Researcher: The target is a DUF952 domain-containing protein from Alphaproteobacteria, with this sequence: MIENTPEFVYRLASAEEWRQAQETGALPRRDIDVKDGYFHLSTREQALKTARLHFAGATDLVALEIPLAAIADKVKFELAPKRGEAFPHYHGDLLSSHVRKAIRLEPNGAAFSFGGDQ

The starting binder is a nanobody: EVQLLESGGGLVQAGDSLRLSCAASGRTFSIVAMGWFRQAPGKEREFVAAIFLYMSFTYYADSVKGRFTISRDNAKNTVYLQMNSLKPEDTAIYYCAAARSFPVAGAGKADKYNYWGQGTQVTVSS

Predicted complex (target, then binder):
């Protein structure tokens, strides 16, 4: 049993992307996911930084909360040298059924915060 | 190129404590996890413990849980294995290992580790 792993990992998505995934059953890969061969995920703290760095100005951004236990068999934490952190990379197909809930990320200037799941 | 150097092995009596160290050198920025395996005479190499260097993720074999603690030195690429309440069945060569990725499943499998030390002997007399 791995101790002290995070309970959840997160996939940033637009609200529209999430709505479509609920119809199709699967989350789409972005260009970087296709290039690298896995889904780029984040821990909770990493998700806010990623939103600021790569989704600045988005008004429809959600963090899709995924229990790590649901996908653990294909998750590896790997170093992102430019960030100086290790990130969870998921090497399987990411399904809408993996997502526990979608949490709105609320813009605050250039930054984001977790909102309610309203 | 990562090199791993174990130290701290020796001969002790049952019930004693011992602390192993493993120092990593070379391209250490490329490793994200370090761990310990052991091999007793006539047995297969078995997992002991692992630690993820970038967060407080630890993993222990059931046979050592509660007795052994893995930790790391923030100032160096060094990991430690504190072994308490040692038993004769803990007698083995202890190998340090390091990995470029930390698989959430299978962190106890030797084939997930890219670099290995030469080992240090621990002998526990009854």
């Amino acid at each position: 049993m791995i101790e002290n792993t995070p309970e959840f990992v997160y996939r940033l998505a637009s609200a529209e992307e999430w709505r479509q995934a609920q119809e199709t059953g699967a989350l789409p890969r972005r260009d970087i996911d296709v290039k690298d061969g896995y889904f780029h995920l984040s821990t909770r703290e990493q998700a806010l930084k990623t939103a600021r760095l790569h989704f600045a100005g988005a008004t429809d951004l959600v963090a899709l909360e995924i229990p790590l236990a649901a996908i653990a068999d294909k998750v590896k934490f790997e170093l992102a040298p430019k960030r100086g952190e290790a990130f969870p990379h998921y090497h399987g197909d990411l399904l809408s059924s993996h997502v526990r809930k979608a949490i709105r990320l609320e813009p605050n200037g250039a930054a984001f915060s977790f909102g309610g799941d309203q | 190129e990562v090199q791993l150097l174990e130290s701290g092995g020796g001969l002790v009596q049952a019930g004693d404590s011992l602390r192993l160290s493993c120092a990593a050198s070379g391209r250490t920025f490329s490793i994200v996890a370090m761990g310990w395996f052991r091999q007793a005479p006539g047995k297969e190499r078995e997992f002991v413990a692992a630690i993820f260097l970038y967060m407080s993720f630890t993993y222990y074999a059931d046979s050592v849980k509660g007795r052994f603690t893995i930790s790391r030195d923030n100032a160096k690429n060094t990991v430690y294995l504190q072994m308490n309440s040692l038993k004769p069945e803990d007698t083995a060569i202890y190998y340090c290992a390091a990995a470029r990725s930390f698989p959430v499943a299978g962190a106890g499998k030797a084939d997930k580790y890219n670099y290995w030390g030469q080992g240090t002997q621990v002998t526990v007399s009854s």

Where do the two meet?

Modeller: The site combines the target's N-terminal loop, M1 to P6, with a strand running from V75 to L79. Nearby target residues complete it, including L68 in a helix and A72, D73 and A86 in loops. The nanobody approaches mainly through CDR2 and CDR3, and I number its residues sequentially, not by an antibody scheme. All the structures here are computed models, and the binding outcomes drawn from them are predictions, not measurements.

Researcher: Call the best design at any point the parent. True or false: the T58Y variant would outperform it in binding.

Modeller: False, the two are predicted to roughly tie. In CDR2, the backbone of T58 hydrogen bonds to the backbone of target E3. Tyrosine keeps that bond and lays its side chain against target E3 and N4. The extra contact brings no evident gain, which suggests that this position contributes mostly through its main chain. The parent keeps threonine.

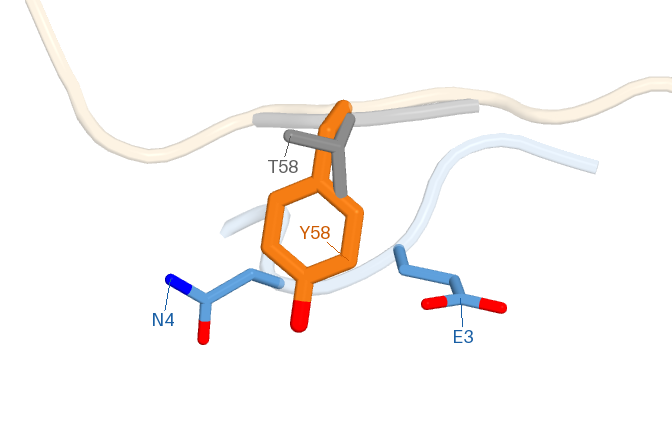
T58Y is shown with the old side chain in gray, the new one in orange, and target E3 and N4 in blue. Only one of the repeated predictions is pictured each time, with dashes for its possible hydrogen bonds; the text follows the consensus of the predictions, so the two can differ.

Researcher: I only have budget for variants that improve binding. Does K112I qualify?

Modeller: It qualifies; predicted binding goes up a lot, and this variant becomes the parent. Neither lysine nor isoleucine at this CDR3 position stays in contact with the target, but binder S101 gains a hydrogen bond to target E78. Replacing a flexible, charged side chain with a branched, hydrophobic one may settle the loop into a more suitable shape, though that is an inference.

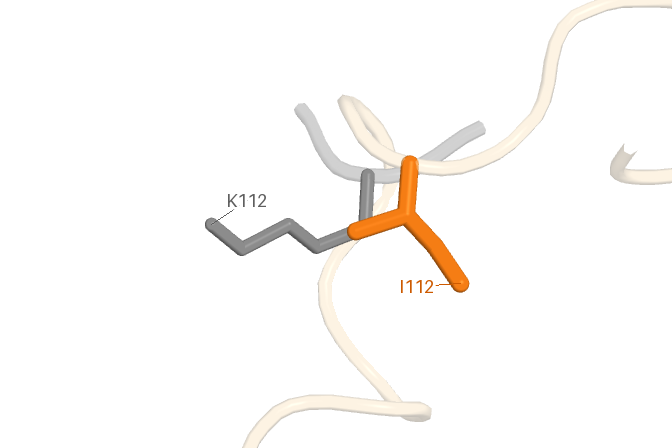
K112I is shown with no target residue close enough to be drawn.

Researcher: Would swapping the parent for the M55L variant improve our hit?

Modeller: No, it is a predicted setback. M55 in CDR2 rests against target F77, whereas leucine loses that contact and only grazes target T43. Both side chains are hydrophobic, so shape is the likely issue: the longer, unbranched methionine can probably reach a surface that leucine cannot. M55 stays.

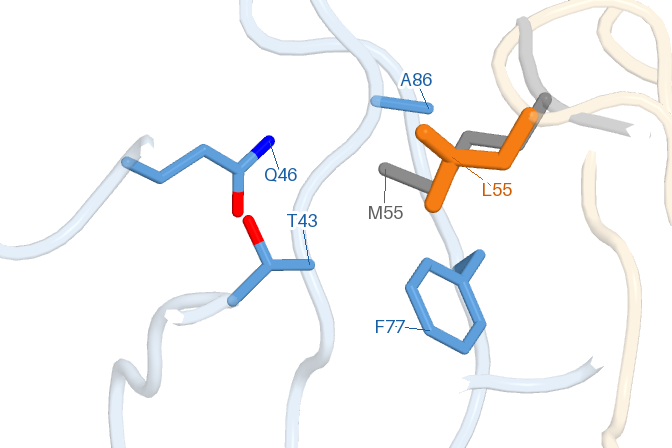
M55L is shown with target T43, Q46, F77 and A86.

Researcher: After S56G, does the nanobody bind more or less avidly?

Modeller: Less avidly, the prediction says. S56 in CDR2 makes a backbone hydrogen bond to target N4, and glycine has no lasting contact there. Glycine allows the main chain much more freedom, so it may let this part of the loop drift out of bonding position. The parent keeps serine.

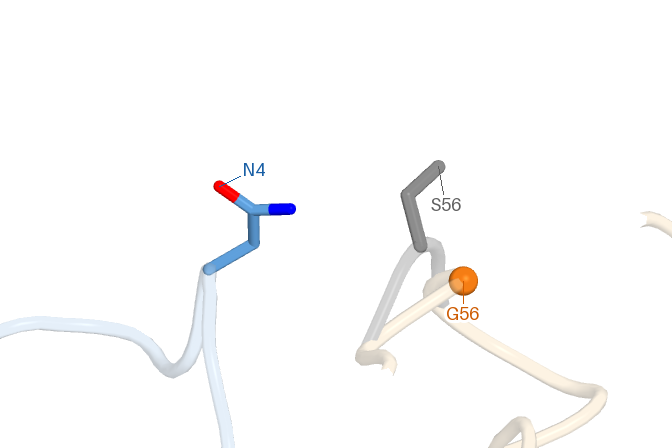
S56G is shown beside target N4.

Researcher: If the parent acquires F29S, which direction would binding move?

Modeller: Downward, by the prediction, so F29 stays. This CDR1 residue only brushes target L79, whether it is phenylalanine or serine, and the variant even adds a contact between binder Y60 and target E3. The contacts don't explain the loss. The ring might support the nanobody's own loop structure.

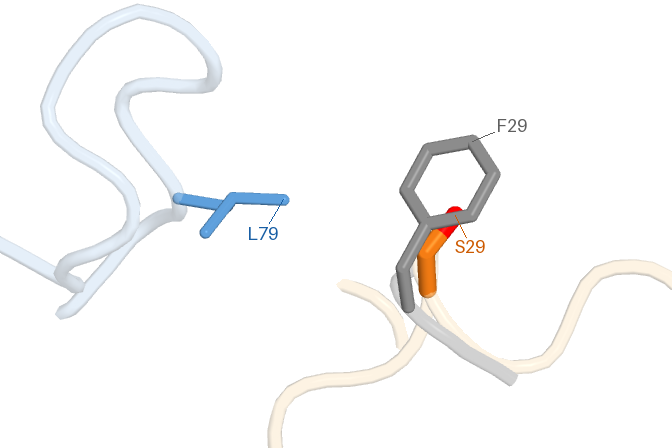
F29S is shown beside target L79.

Researcher: How does Y54L look for binding?

Modeller: Very poor; modelled binding deteriorates sharply. In the parent, Y54 of CDR2 lies against target L79, E85 and A86. With leucine, the complex has no reliably predicted arrangement, so there are no new contacts to read. A broad, flat ring probably covers this patch in a way that a smaller, branched side chain cannot. Tyrosine stays.

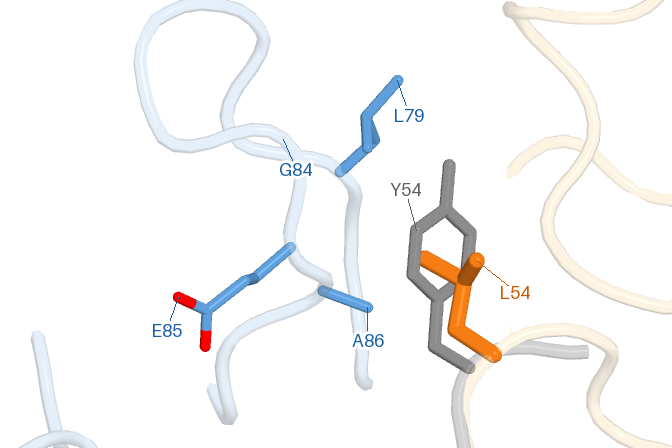
Y54L is shown with target L79, G84, E85 and A86.

Researcher: True or false: the F102V variant would outperform the parent.

Modeller: False, it is expected to underperform by a wide margin. F102 in CDR3 leans on target I2, while its backbone hydrogen bonds to the backbone of target F77. The valine variant cannot be placed on the target with confidence. Valine may be too short to reach that isoleucine, and the change is dropped.

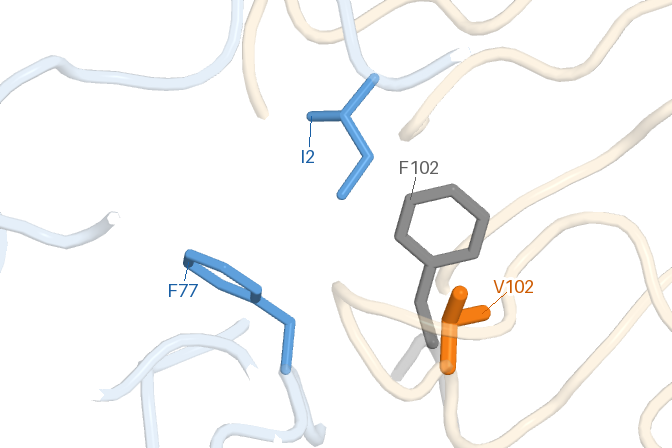
F102V is shown with target I2 and F77.

Researcher: Does Y54G qualify for my budget?

Modeller: It doesn't; computed binding goes far down, and the parent stands. Glycine gives up the tyrosine's contacts with target L79, E85 and A86 and holds none of its own. Binder V32 picks up target A86, but binder S56 loses its hydrogen bond to target N4. Together with Y54L, this suggests that the ring both covers the patch and helps hold CDR2 in position.

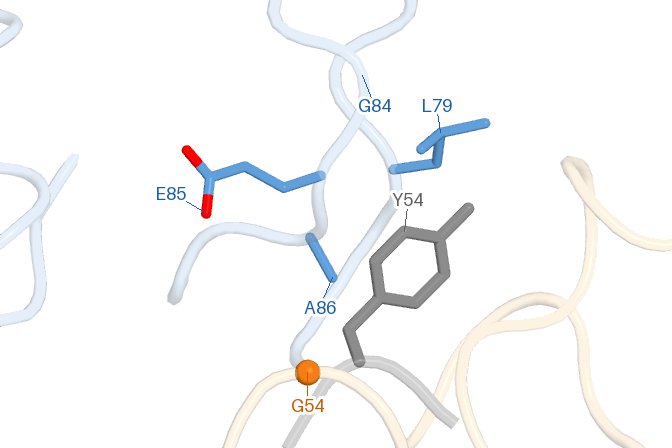
Y54G is shown with target L79, G84, E85 and A86.

Researcher: Would trading the parent for the F57Y variant be an improvement?

Modeller: No, the prediction is a large setback. F57 in CDR2 nestles among target N4, T5, P6 and F77, where the N-terminal loop meets the strand. Tyrosine touches the same residues, so the contacts alone don't account for the drop. Its hydroxyl may be crowded, or shielded from water without a hydrogen-bonding partner. The parent keeps phenylalanine.

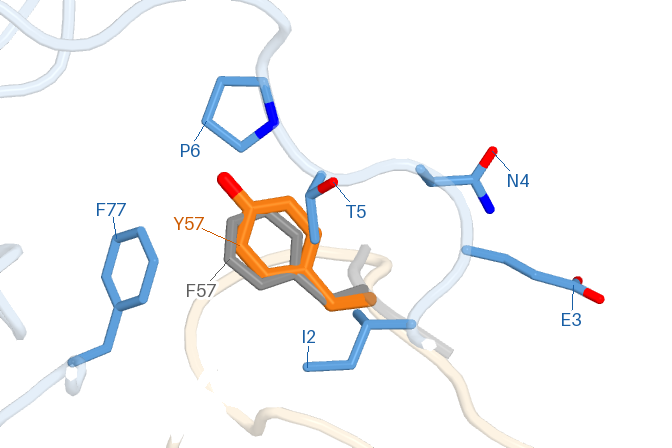
F57Y is shown with target I2, E3, N4, T5, P6 and F77.

Researcher: After Y59P, is binding more or less avid?

Modeller: Far less avid, as modelled. Y59 in CDR2 covers target M1 and I2, while proline reaches only M1. Its neighbours shift too. Binder S56 loses its bond to target N4, binder F57 leaves target P6 and F77 for I2 and E3, and binder M55 comes against target P6. Proline restricts the backbone and lacks an amide hydrogen, so it plausibly distorts this whole stretch as well as removing an aromatic surface. Y59 stays.

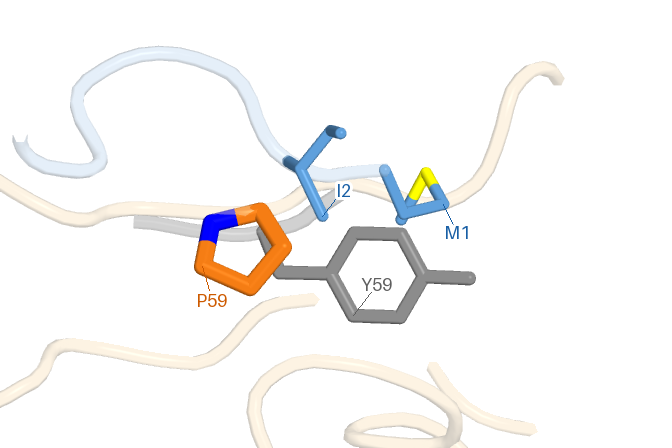
Y59P is shown with target M1 and I2.

Researcher: Suppose the parent acquires F102L. Which way would binding move?

Modeller: Steeply downward, according to the prediction. Leucine preserves the main-chain hydrogen bond with target F77 but loses the phenylalanine's contact with target I2, and binder Y59 comes away from target M1. Valine also fares badly here, so hydrophobicity alone seems insufficient. The ring may help keep the target's N-terminus seated against the nanobody. The parent is unchanged.

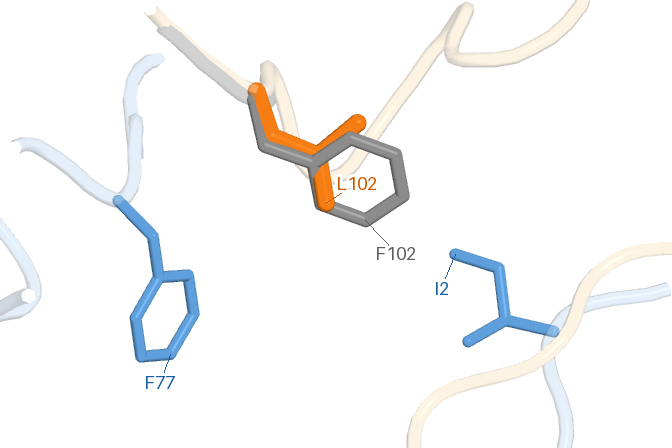
F102L is shown with target I2 and F77.

Researcher: How does V104L look?

Modeller: Promising: predicted binding improves. V104 in CDR3 sits in a hydrophobic patch formed by target L68, A72, V75 and F77, with a backbone-to-backbone hydrogen bond to V75. Leucine keeps all of that and also reaches target I2. Its extra carbon appears to fill spare room without disturbing the main chain. This variant becomes the parent, carrying K112I+V104L.

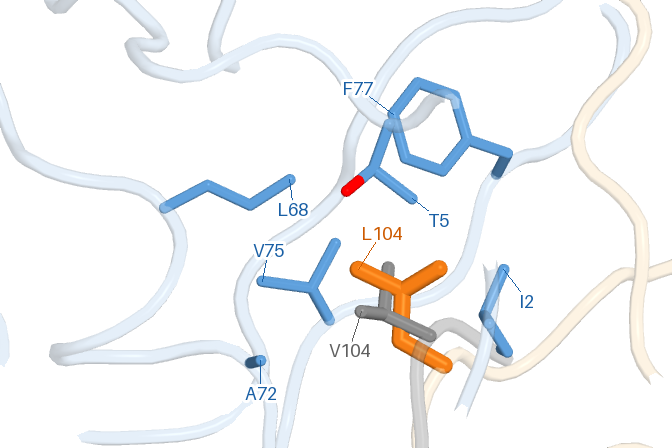
V104L is shown with target I2, T5, L68, A72, V75 and F77.

Researcher: True or false: the F57N variant would outperform this parent.

Modeller: False, it is predicted to do much worse. In this parent, F57 touches target I2 as well as N4, T5, P6 and F77. With asparagine, no dependable model of the complex emerges. A small polar amide is probably a poor substitute for a ring among those largely nonpolar surfaces. Taken with F57Y, that points to a preference for a wholly nonpolar ring, and F57 stays.

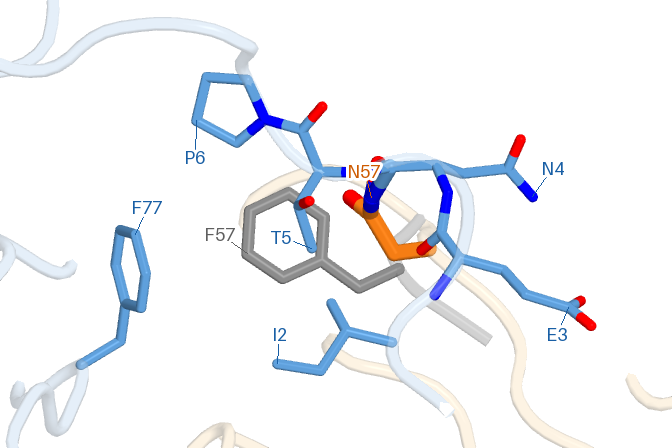
F57N is shown with target I2, E3, N4, T5, P6 and F77.

Researcher: Does A105G earn a place in the budget?

Modeller: It doesn't; expected binding goes down. A105 in CDR3 sits against target D73, while glycine only skims target A72, D73 and V75. Losing the methyl group removes a small contact surface and may loosen the loop, and either could explain the decline. The parent keeps alanine.

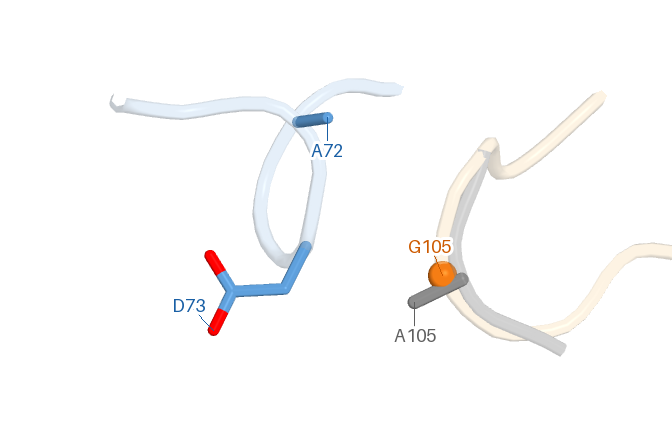
A105G is shown with target A72 and D73.

Researcher: Would swapping the parent for the F102Y variant improve our hit?

Modeller: No, it is a computed setback. Tyrosine retains both the contact with target I2 and the backbone bond with target F77, so the contacts give no clear reason. The hydroxyl may be unwelcome in these hydrophobic surroundings. The loss is milder than those of valine and leucine against their own parent, which fits the idea that the ring matters. Phenylalanine stays.

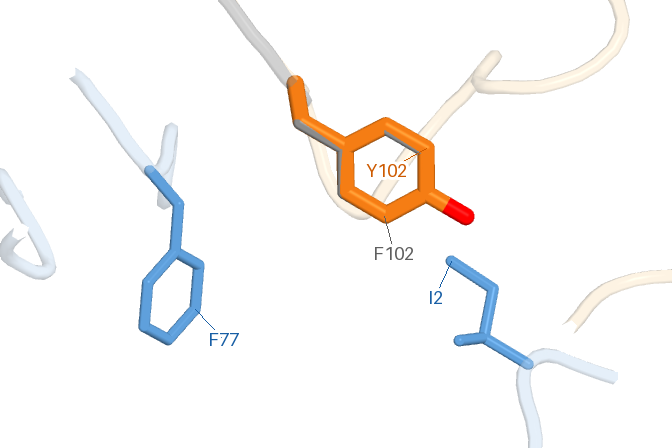
F102Y is shown with target I2 and F77.

Researcher: Which design is best overall?

Modeller: K112I+V104L, which has a confidently modelled interface and is predicted to bind far better than the starting nanobody. Its sequence is: EVQLLESGGGLVQAGDSLRLSCAASGRTFSIVAMGWFRQAPGKEREFVAAIFLYMSFTYYADSVKGRFTISRDNAKNTVYLQMNSLKPEDTAIYYCAAARSFPLAGAGKADIYNYWGQGTQVTVSS

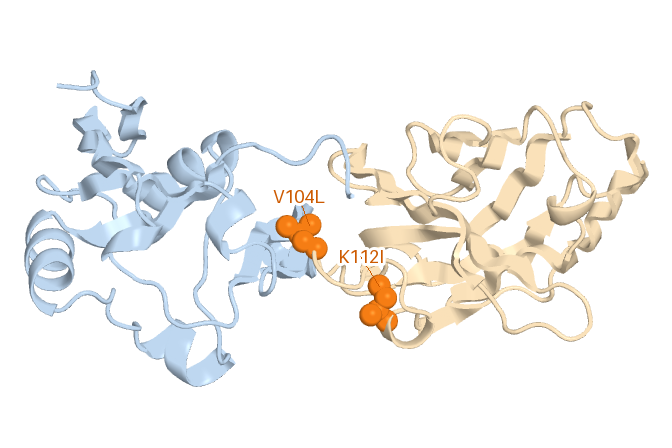
The whole final complex is shown with the target in pale blue, the binder in pale orange, and the side chains changed by K112I+V104L as orange spheres.

Researcher: What does this target want from a binder?

Modeller: The predictions favor hydrophobic coverage around target I2, F77 and L79, framed by backbone hydrogen bonds from binder positions 56, 58, 102 and 104 to target N4, E3, F77 and V75, respectively. On the binder, aromatic rings appear to carry much of the interface: tyrosine at 54 and 59, and phenylalanine at 57 and 102. Leucine is favored over valine at 104, where it reaches further across the hydrophobic patch. Positions with little or no target contact matter too, with isoleucine preferred to lysine at 112 and phenylalanine to serine at 29. Position 58 accepts either threonine or tyrosine.

The predictions argue against replacing the binder's interface rings with smaller side chains, adding a hydroxyl at 57 or 102, or exchanging methionine for leucine at 55. They also disfavor changes likely to unsettle the binding loops, namely glycine at 54, 56 or 105 and proline at 59.